Substitutions in a minibinder against acylglycerol lipase

The target was a tetrapod acylglycerol lipase: MGGNVAGVYAAQHPTDISSLTLICPAGLMYPTESKFLKHLKGLEKSGDDQRILLIPSTAGEMEDMLRLCSCVRFKIPQQVLQGLVDVRIPHNEFYRQLFMALVNEKSRHSLQENMNKIVAPTQIIWGKQDQVLDVSGAEVLAGSIRGCQVEILENCGHSVVMERPRKSAKLMTDFLSSIQSTENNKKHE

The starting minibinder, and first reference, was: SEWRREDGFVLEIIRRGEYEVVYRYPEDGSLDPEIVIRKRNSKSKKLVTDSPPLFFGYAVIFFKS

Predicted starting complex, target first:
């Protein structure tokens, strides 16, 4: 379940949720277009859906995808790139079907359309250099979800958990602790 | 961080206070880790669950008990 689907669920079932953490979610109308969104618009005009940057079929395409998704600047060994491609290729049609469902005109802005219904305590985490889903989405969410926490990570791309695993863990656990502390204070009279 | 291998996943385990954060990296090349956050030392062993990751963003939902 992606960030946009989880956000829509939280909007539609507000009493089921004690808290929500959104990490660079899809489904918004981003004020600034990312490099990836510009690429997608080019593909829609040409109809060439076989060059989706997030579905690599070669080691070179895999390297391009990893550079799009993260702030990695060092050279990745060819063996590693080819190994990743080899294990992913059997799933590429599934990935393509998921991707097409996500960018479908009916659903591509689902989080945008539902975010004002989110009432649970909400945390937003985003890499500042996200080239897949632009960081400008964080301000869109913060403008609509009252009192949410916003954390923008410097020198971090789309793959926030992989790039900053300890920072992500710190942010999420600190958020949960703050919610628990607030609940306990309400019960102490 | 602690690392383990389990049932087609590589786990990165990060302990912070009363919580344990587990990033579950699938060995199938999806590149999107699953996120599980658990309370440690809880008598009730309550699981704080996440949503499955998709390449286009993540969410962690905590349901009311």
């Amino acid at each position: 379940m992606g960030g946009n689907v989880a956000g829509v669920y939280a909007a539609q079932h507000p009493t089921d949720i004690s808290s929500l953490t959104l990490i660079c979610p899809a489904g918004l109308m981003y004020p600034t277009e990312s490099k990836f969104l510009k690429h997608l618009k080019g593909l829609e005009k040409s109809g060439d859906d076989q060059r989706i940057l997030l579905i690599p079929s070669t080691a070179g395409e895999m390297e391009d995808m990893l550079r799009l998704c993260s702030c990695v600047r060092f050279k990745i060994p060819q063996q590693v790139l080819q190994g990743l491609v080899d294990v992913r290729i059997p799933h590429n049609e599934f990935y393509r079907q998921l991707f097409m469902a996500l960018v479908n005109e009916k659903s591509r802005h689902s989080l945008q359309e539902n975010m004002n219904k989110i009432v649970a305590p909400t945390q937003i985490i985003w890499g500042k250099q996200d080239q897949v889903l632009d960081v400008s989405g964080a301000e869109v969410l913060a403008g609509s979800i009252r009192g949410c926490q916003v954390e923008i990570l410097e020198n971090c791309g789309h793959s926030v958990v992989m790039e900053r695993p300890r920072k992500s863990a710190k942010l999420m656990t600190d958020f949960l602790s703050s919610i628990q502390s607030t609940e306990n204070n309400k019960k102490h009279e | 961080s602690e690392w383990r291998r389990e049932d087609g996943f590589v786990l990165e385990i990060i302990r912070r206070g009363e919580y344990e954060v587990v990033y579950r990296y699938p060995e199938d090349g999806s590149l999107d880790p699953e996120i599980v956050i658990r309370k440690r030392n809880s008598k009730s062993k309550k699981l704080v669950t996440d949503s499955p990751p998709l390449f286009f963003g993540y969410a962690v939902i905590f349901f009311k008990s």

All structures and binding outcomes here were predicted by computer, and none came from an experiment.

The first mutant combined Y23G, L31F and P52K. Binder Y23 had rested on target V161, P165 and M172 and hydrogen-bonded to the backbone of P165 and A169, while binder L31 and P52 only grazed the target. The modelled interaction became far weaker. No binding mode could be placed reliably, perhaps because glycine removed the ring and loosened its strand, although the other substitutions may have contributed.

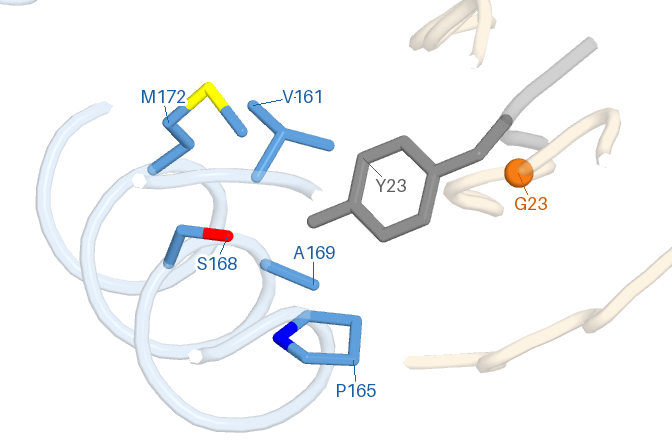
Y23G near target V161, P165 and M172, with the old side chain gray, the new residue orange and target residues blue. The close-ups each come from a single predicted structure, whose polar contacts are dashed; the description keeps to bonds found in a majority of the models.

Next came Y19F and V21P, on one binder strand, where Y19 had touched target T173 and L176, and V21 target A169. The pair was expected to reduce affinity sharply, and the complex was left uncertain. Proline lacks the backbone NH used in strand pairing, making it a likelier cause than the lost hydroxyl.

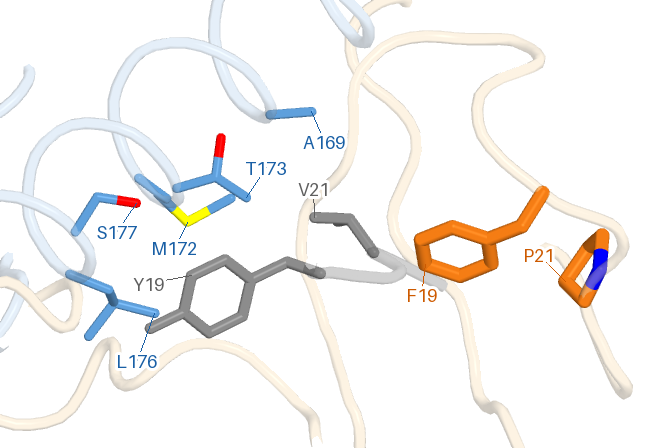
Y19F and V21P, overlaid on the reference pose, beside target A169, T173 and L176.

Y19H, Y23W and F62W exchanged three aromatic residues. Binder Y19 and Y23 had lain along the target helix spanning P165 to L176, while binder F62 paired with the backbone of target S18 and S19 and touched L176. Predicted binding fell steeply, again without a dependable structure. The tryptophans may have been too bulky, but no substitution was tested alone.

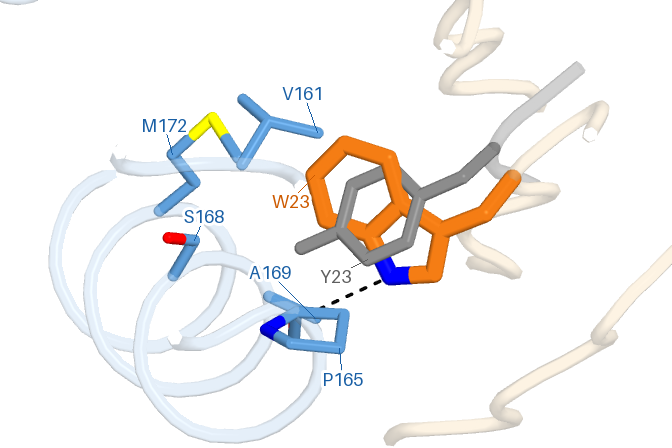
Y23W with target V161, P165, A169 and M172.

Another mutant carried E12Y, D28E and F56Y. Binder E12 had contacted target P165, and D28 had brushed target V87 and H91. Binder F56 had sat against target F99 and L102, with a backbone bond to A26. The modelled interaction got weaker. Binder Y12 gained a hydrogen bond to target R166, and Y56 one to the backbone of target L98, but Y56 left target F99, and binder G29 and S30 released target R88. The new bonds apparently did not repay those losses.

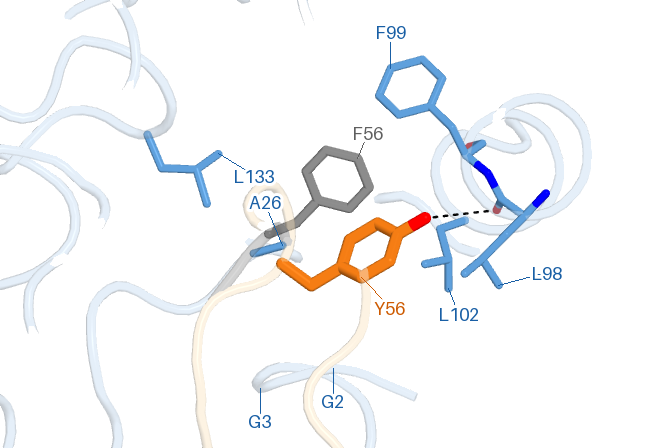
F56Y among target A26, L98, F99 and L102.

L54M and F55Y altered neighbouring loop residues. Binder L54 had no stable partner, whereas F55 lay against target L54, M65 and C69 and bonded through its backbone to H158. Expected affinity was essentially unchanged, so the starting design remained the reference. Binder M54 reached target C69 and H158 while Y55 gave up C69, suggesting that contact was mostly redistributed.

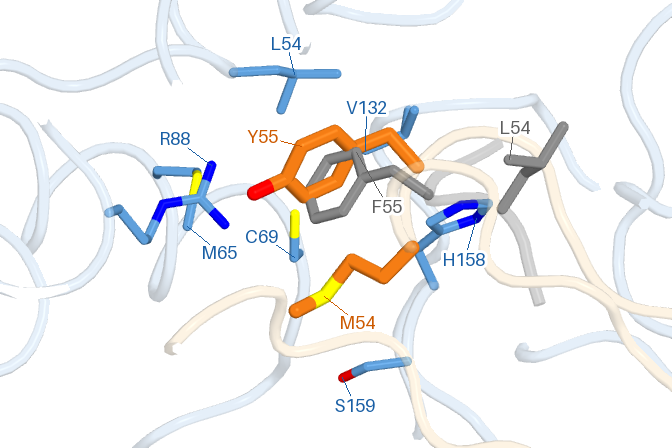
L54M and F55Y near target L54, M65, C69 and H158.

D50A was then paired with F62Y. Binder D50 had made no lasting contact, and F62 had met target S18, S19 and L176. The modelled interaction got stronger, and this mutant became the reference. Y62 kept the same partners and A50 had none, so their own contacts did not explain the gain. Elsewhere, binder P53 reached target L98 and binder A59 met target G3 and A6, possibly reflecting a better-seated segment.

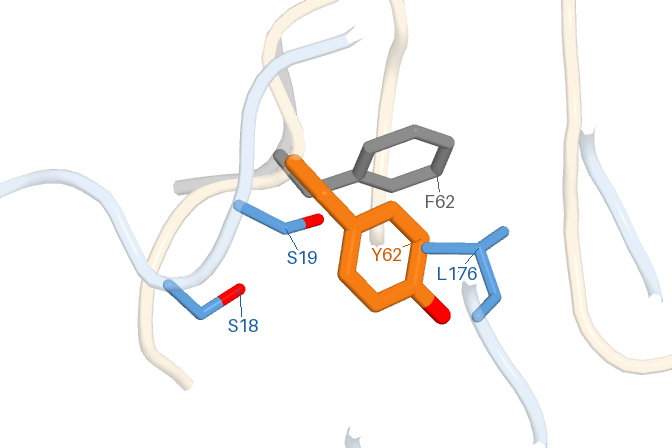
F62Y beside target S18, S19 and L176.

E12Q, I14P and Y23H changed three binder residues that all touched target P165, with I14 also covering R166 and A169. A large loss of affinity was predicted, and no trustworthy arrangement of the chains emerged. Proline may have disrupted the strand, and histidine may have fallen short of tyrosine's hydrogen-bond partners.

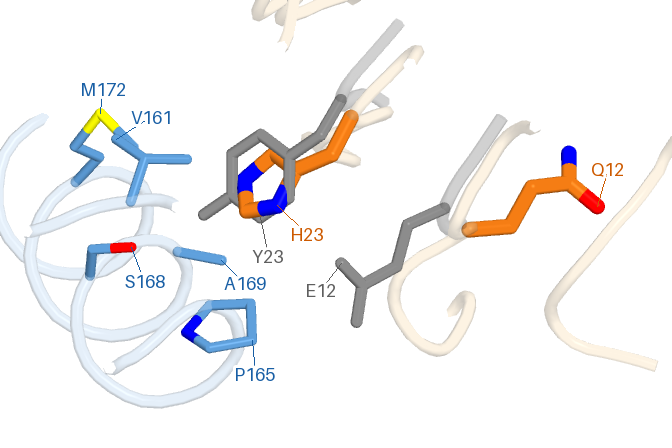
Y23H and E12Q near target V161, P165 and A169.

The next substitutions were D32F, F56E and F63P. In the reference, binder D32 lacked a steady partner, F56 now only skimmed target M1, C24, L133 and H158, and binder F63 leaned on target Y9 and I17. The combination was expected to enhance affinity and became the reference. Binder F32 settled on target H158 and S159, and E56 touched target L102 and made backbone bonds with G3 and A26, while binder P63 kept little contact. Better loop placement may have outweighed the lost ring at 63, though the credit could not be divided.

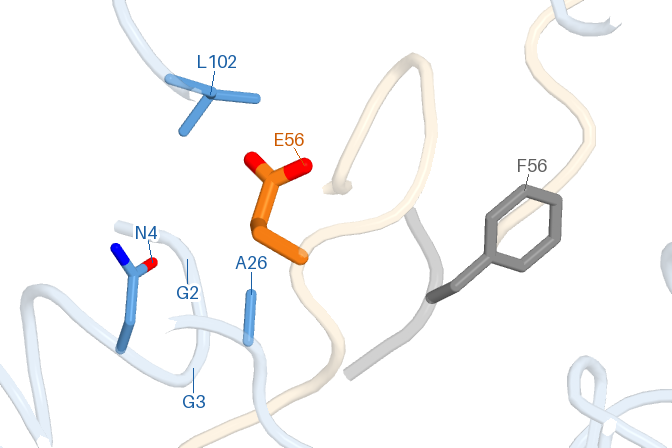
F56E near target G3, A26 and L102, with the earlier binder overlaid on the new pose.

R16Q, D28T and F32S followed. Binder R16 had formed a salt bridge with target D174 and a hydrogen bond with T173, but sat near the similarly charged K170. Binder D28 was peripheral, and F32 lay on target H158 and S159. Computed binding held about level, and the reference was retained. Binder Q16 rested against target A169, K170 and T173, T28 reached target H91, and S32 lost contact. Relief of charge repulsion may have helped offset the lost interactions.

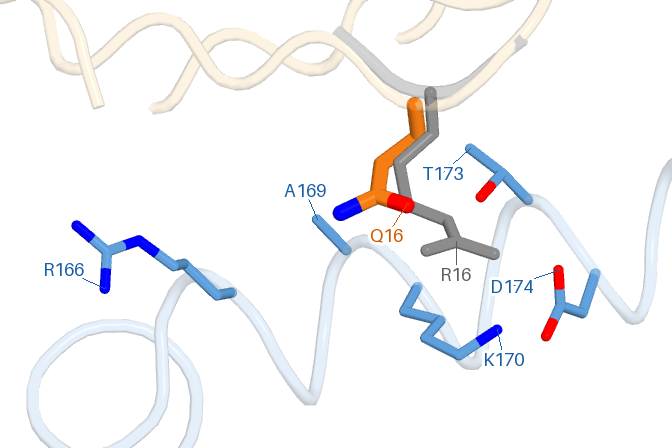
R16Q beside target K170, T173 and D174.

G57W and Y58V lay where a binder loop entered the last strand. G57 had bonded to the backbone of target G3, and Y58 had paired with target I23 while touching I23 and V161. This time the modelled interaction weakened. Binder W57 spread over target M1, G2, G3, P25 and A26, but the backbone bonds to G3, I23 and A26 disappeared. Added bulk probably pushed the binder's main chain out of place.

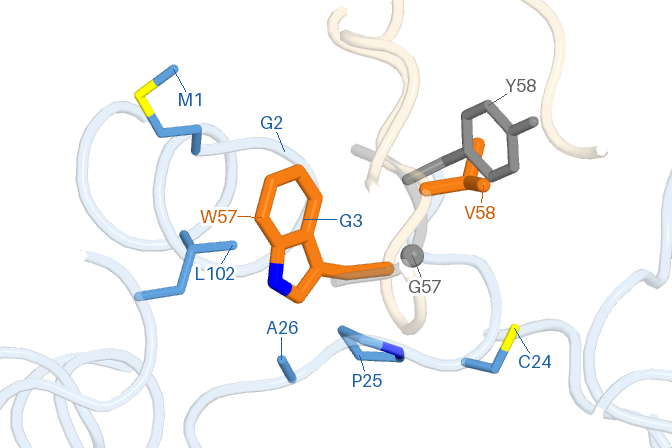
G57W and Y58V near target G3, P25 and A26.

F32M and Y62H replaced the binder ring on target H158 and S159 and the one on target L176. Together they were expected to reduce affinity. Binder M32 found no regular partner, while H62 preserved the strand pairing and the L176 contact. Since losing F32 had been tolerated in an earlier mutant, the smaller, more polar ring at 62 was the likelier cause.

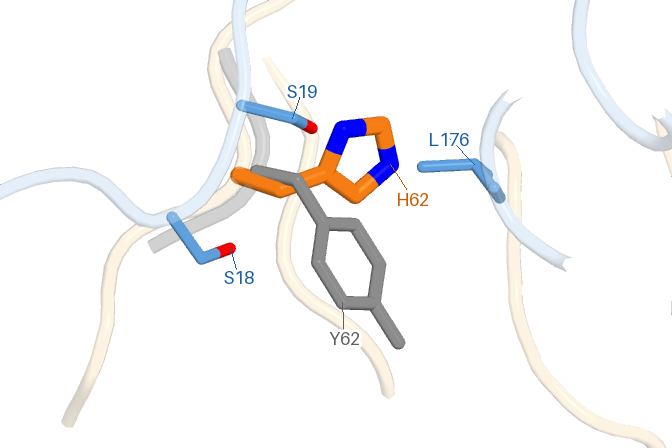
Y62H with target S18, S19 and L176.

D28E and L31E placed two glutamates in one binder loop. D28 had lightly touched the region around target V87, and L31 had nestled against target M65 and L66. The modelled interaction was much weaker. Binder E31 contacted target M65 and R88 but no longer L66, and a salt bridge appeared between binder E12 and target R166. Putting a charge against a hydrophobic patch plausibly cost more than that bridge returned.

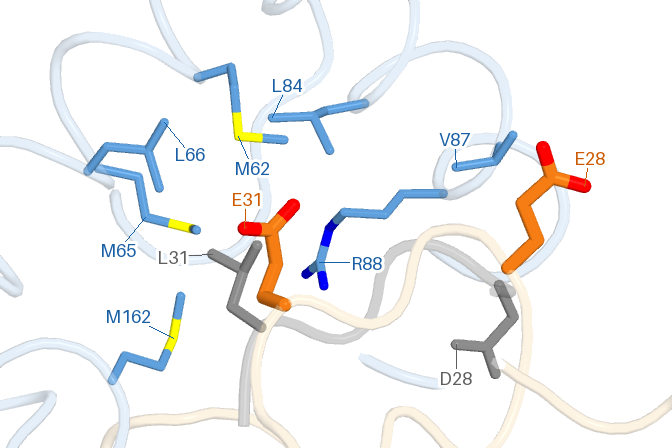
L31E and D28E among target M65, L66, V87 and R88.

D28P, L31F and E56R revisited those positions along with binder E56, which had held target G3 and A26 through its backbone and touched L102. Predicted affinity dropped greatly. Binder F31 still covered target M65 and L66 and added M162, but P28 and R56 made only glancing contact, and binder G29 lost its bond to target R88. Lost backbone bonds in both loops offered a reasonable explanation.

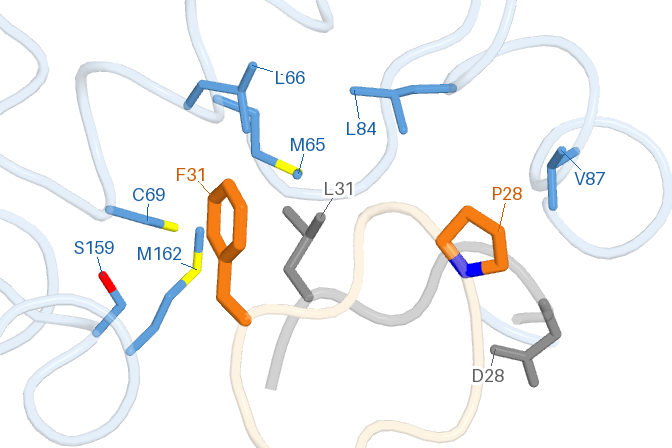
L31F and D28P near target M65, L66, V87 and M162.

L47V, F55P and S65N were tried together. Binder L47 had scarcely reached target L176 and binder S65 had no fixed partner, but F55 was surrounded by target residues including L54, F99, L102 and V132. The modelled interaction strengthened, making this the new reference. Binder P55 touched target L54, C69 and V132 and kept the backbone bond to H158, while V47 and N65 made no steady contact. Binder Y23 gained a hydrogen bond to target S168, although F32 lost its partners. Proline may have stiffened the loop in a suitable shape, but its effect was not isolated.

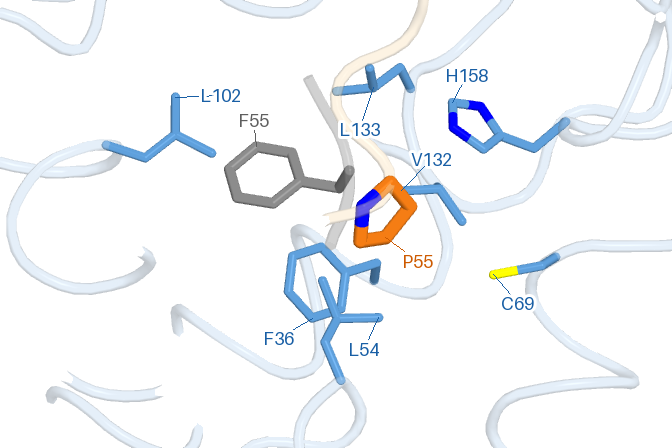
F55P among target L54, C69, V132 and H158.

E56S and Y62L came next. Binder E56 had a backbone bond to target A26. Binder Y62 by now lay against target S19, L20, T21, F175 and L176 and hydrogen-bonded to T21. The pair was expected to lower affinity. Binder S56 kept its backbone bond and added target G2, G3 and L102, whereas L62 stayed paired but packed only against target S18 and L176. That pointed to the missing tyrosine as the probable cause.

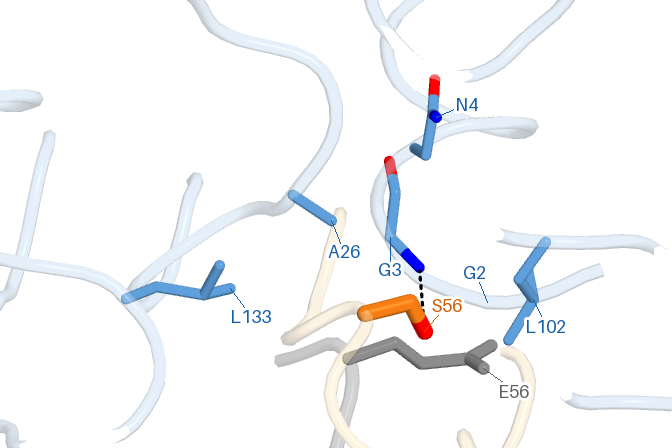
E56S beside target G2, G3, A26 and L102.

G29Q and G57L gave side chains to two binder glycines. G29 had bonded through its backbone to target R88, and G57 had lain loosely by target I23, C24, P25 and H158. The result was a far weaker modelled interaction. Binder L57 reached target L102, but Q29 lost the R88 bond, and binder L31 and P33 slipped from target R88 and M162, respectively. Either loop may have needed glycine's small size or unusual backbone angles.

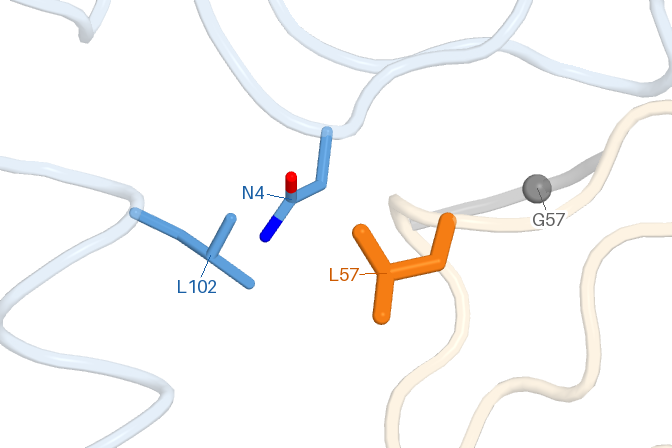
G57L near target N4 and L102, with the earlier binder overlaid on the new pose.

The best design overall carried D32F, L47V, D50A, F55P, F56E, F62Y, F63P and S65N. Its complex was modelled with confidence, and its predicted binding was far stronger than at the start: SEWRREDGFVLEIIRRGEYEVVYRYPEDGSLFPEIVIRKRNSKSKKVVTASPPLPEGYAVIYPKN

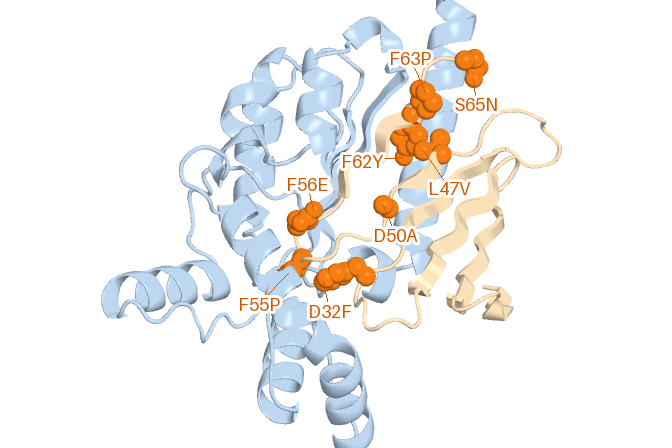
The whole final complex, with the target pale blue, the binder pale orange and side chains differing from the start as orange spheres.

The predictions favored a binder that paired a strand with the target, using the backbones of Y58, V60, Y62 and K64 against target I23, T21, S18 and S19, and D16. Hydrophobic A59 and I61 supported that strand, and tyrosine looked best at binder position 62, offering a ring for target F175 and L176 and a hydroxyl for T21. On the target helix from P165 to L176, they favored hydrophobic binder I14 and V21 and tyrosines at 19 and 23, while the R16 salt bridge appeared replaceable.

In the binder's loops, the preferred pattern was leucine at 31 for target M65 and L66, glycines at 29 and 57, proline at 55, and glutamate at 56 with its backbone bonded to target A26. Because substitutions came in groups, these preferences remained inferences. The predictions argued against proline in the strands facing the helix, replacing Y23, a charge at 31, a smaller side chain at 62, and bulk that gained surface contact at the expense of backbone hydrogen bonds.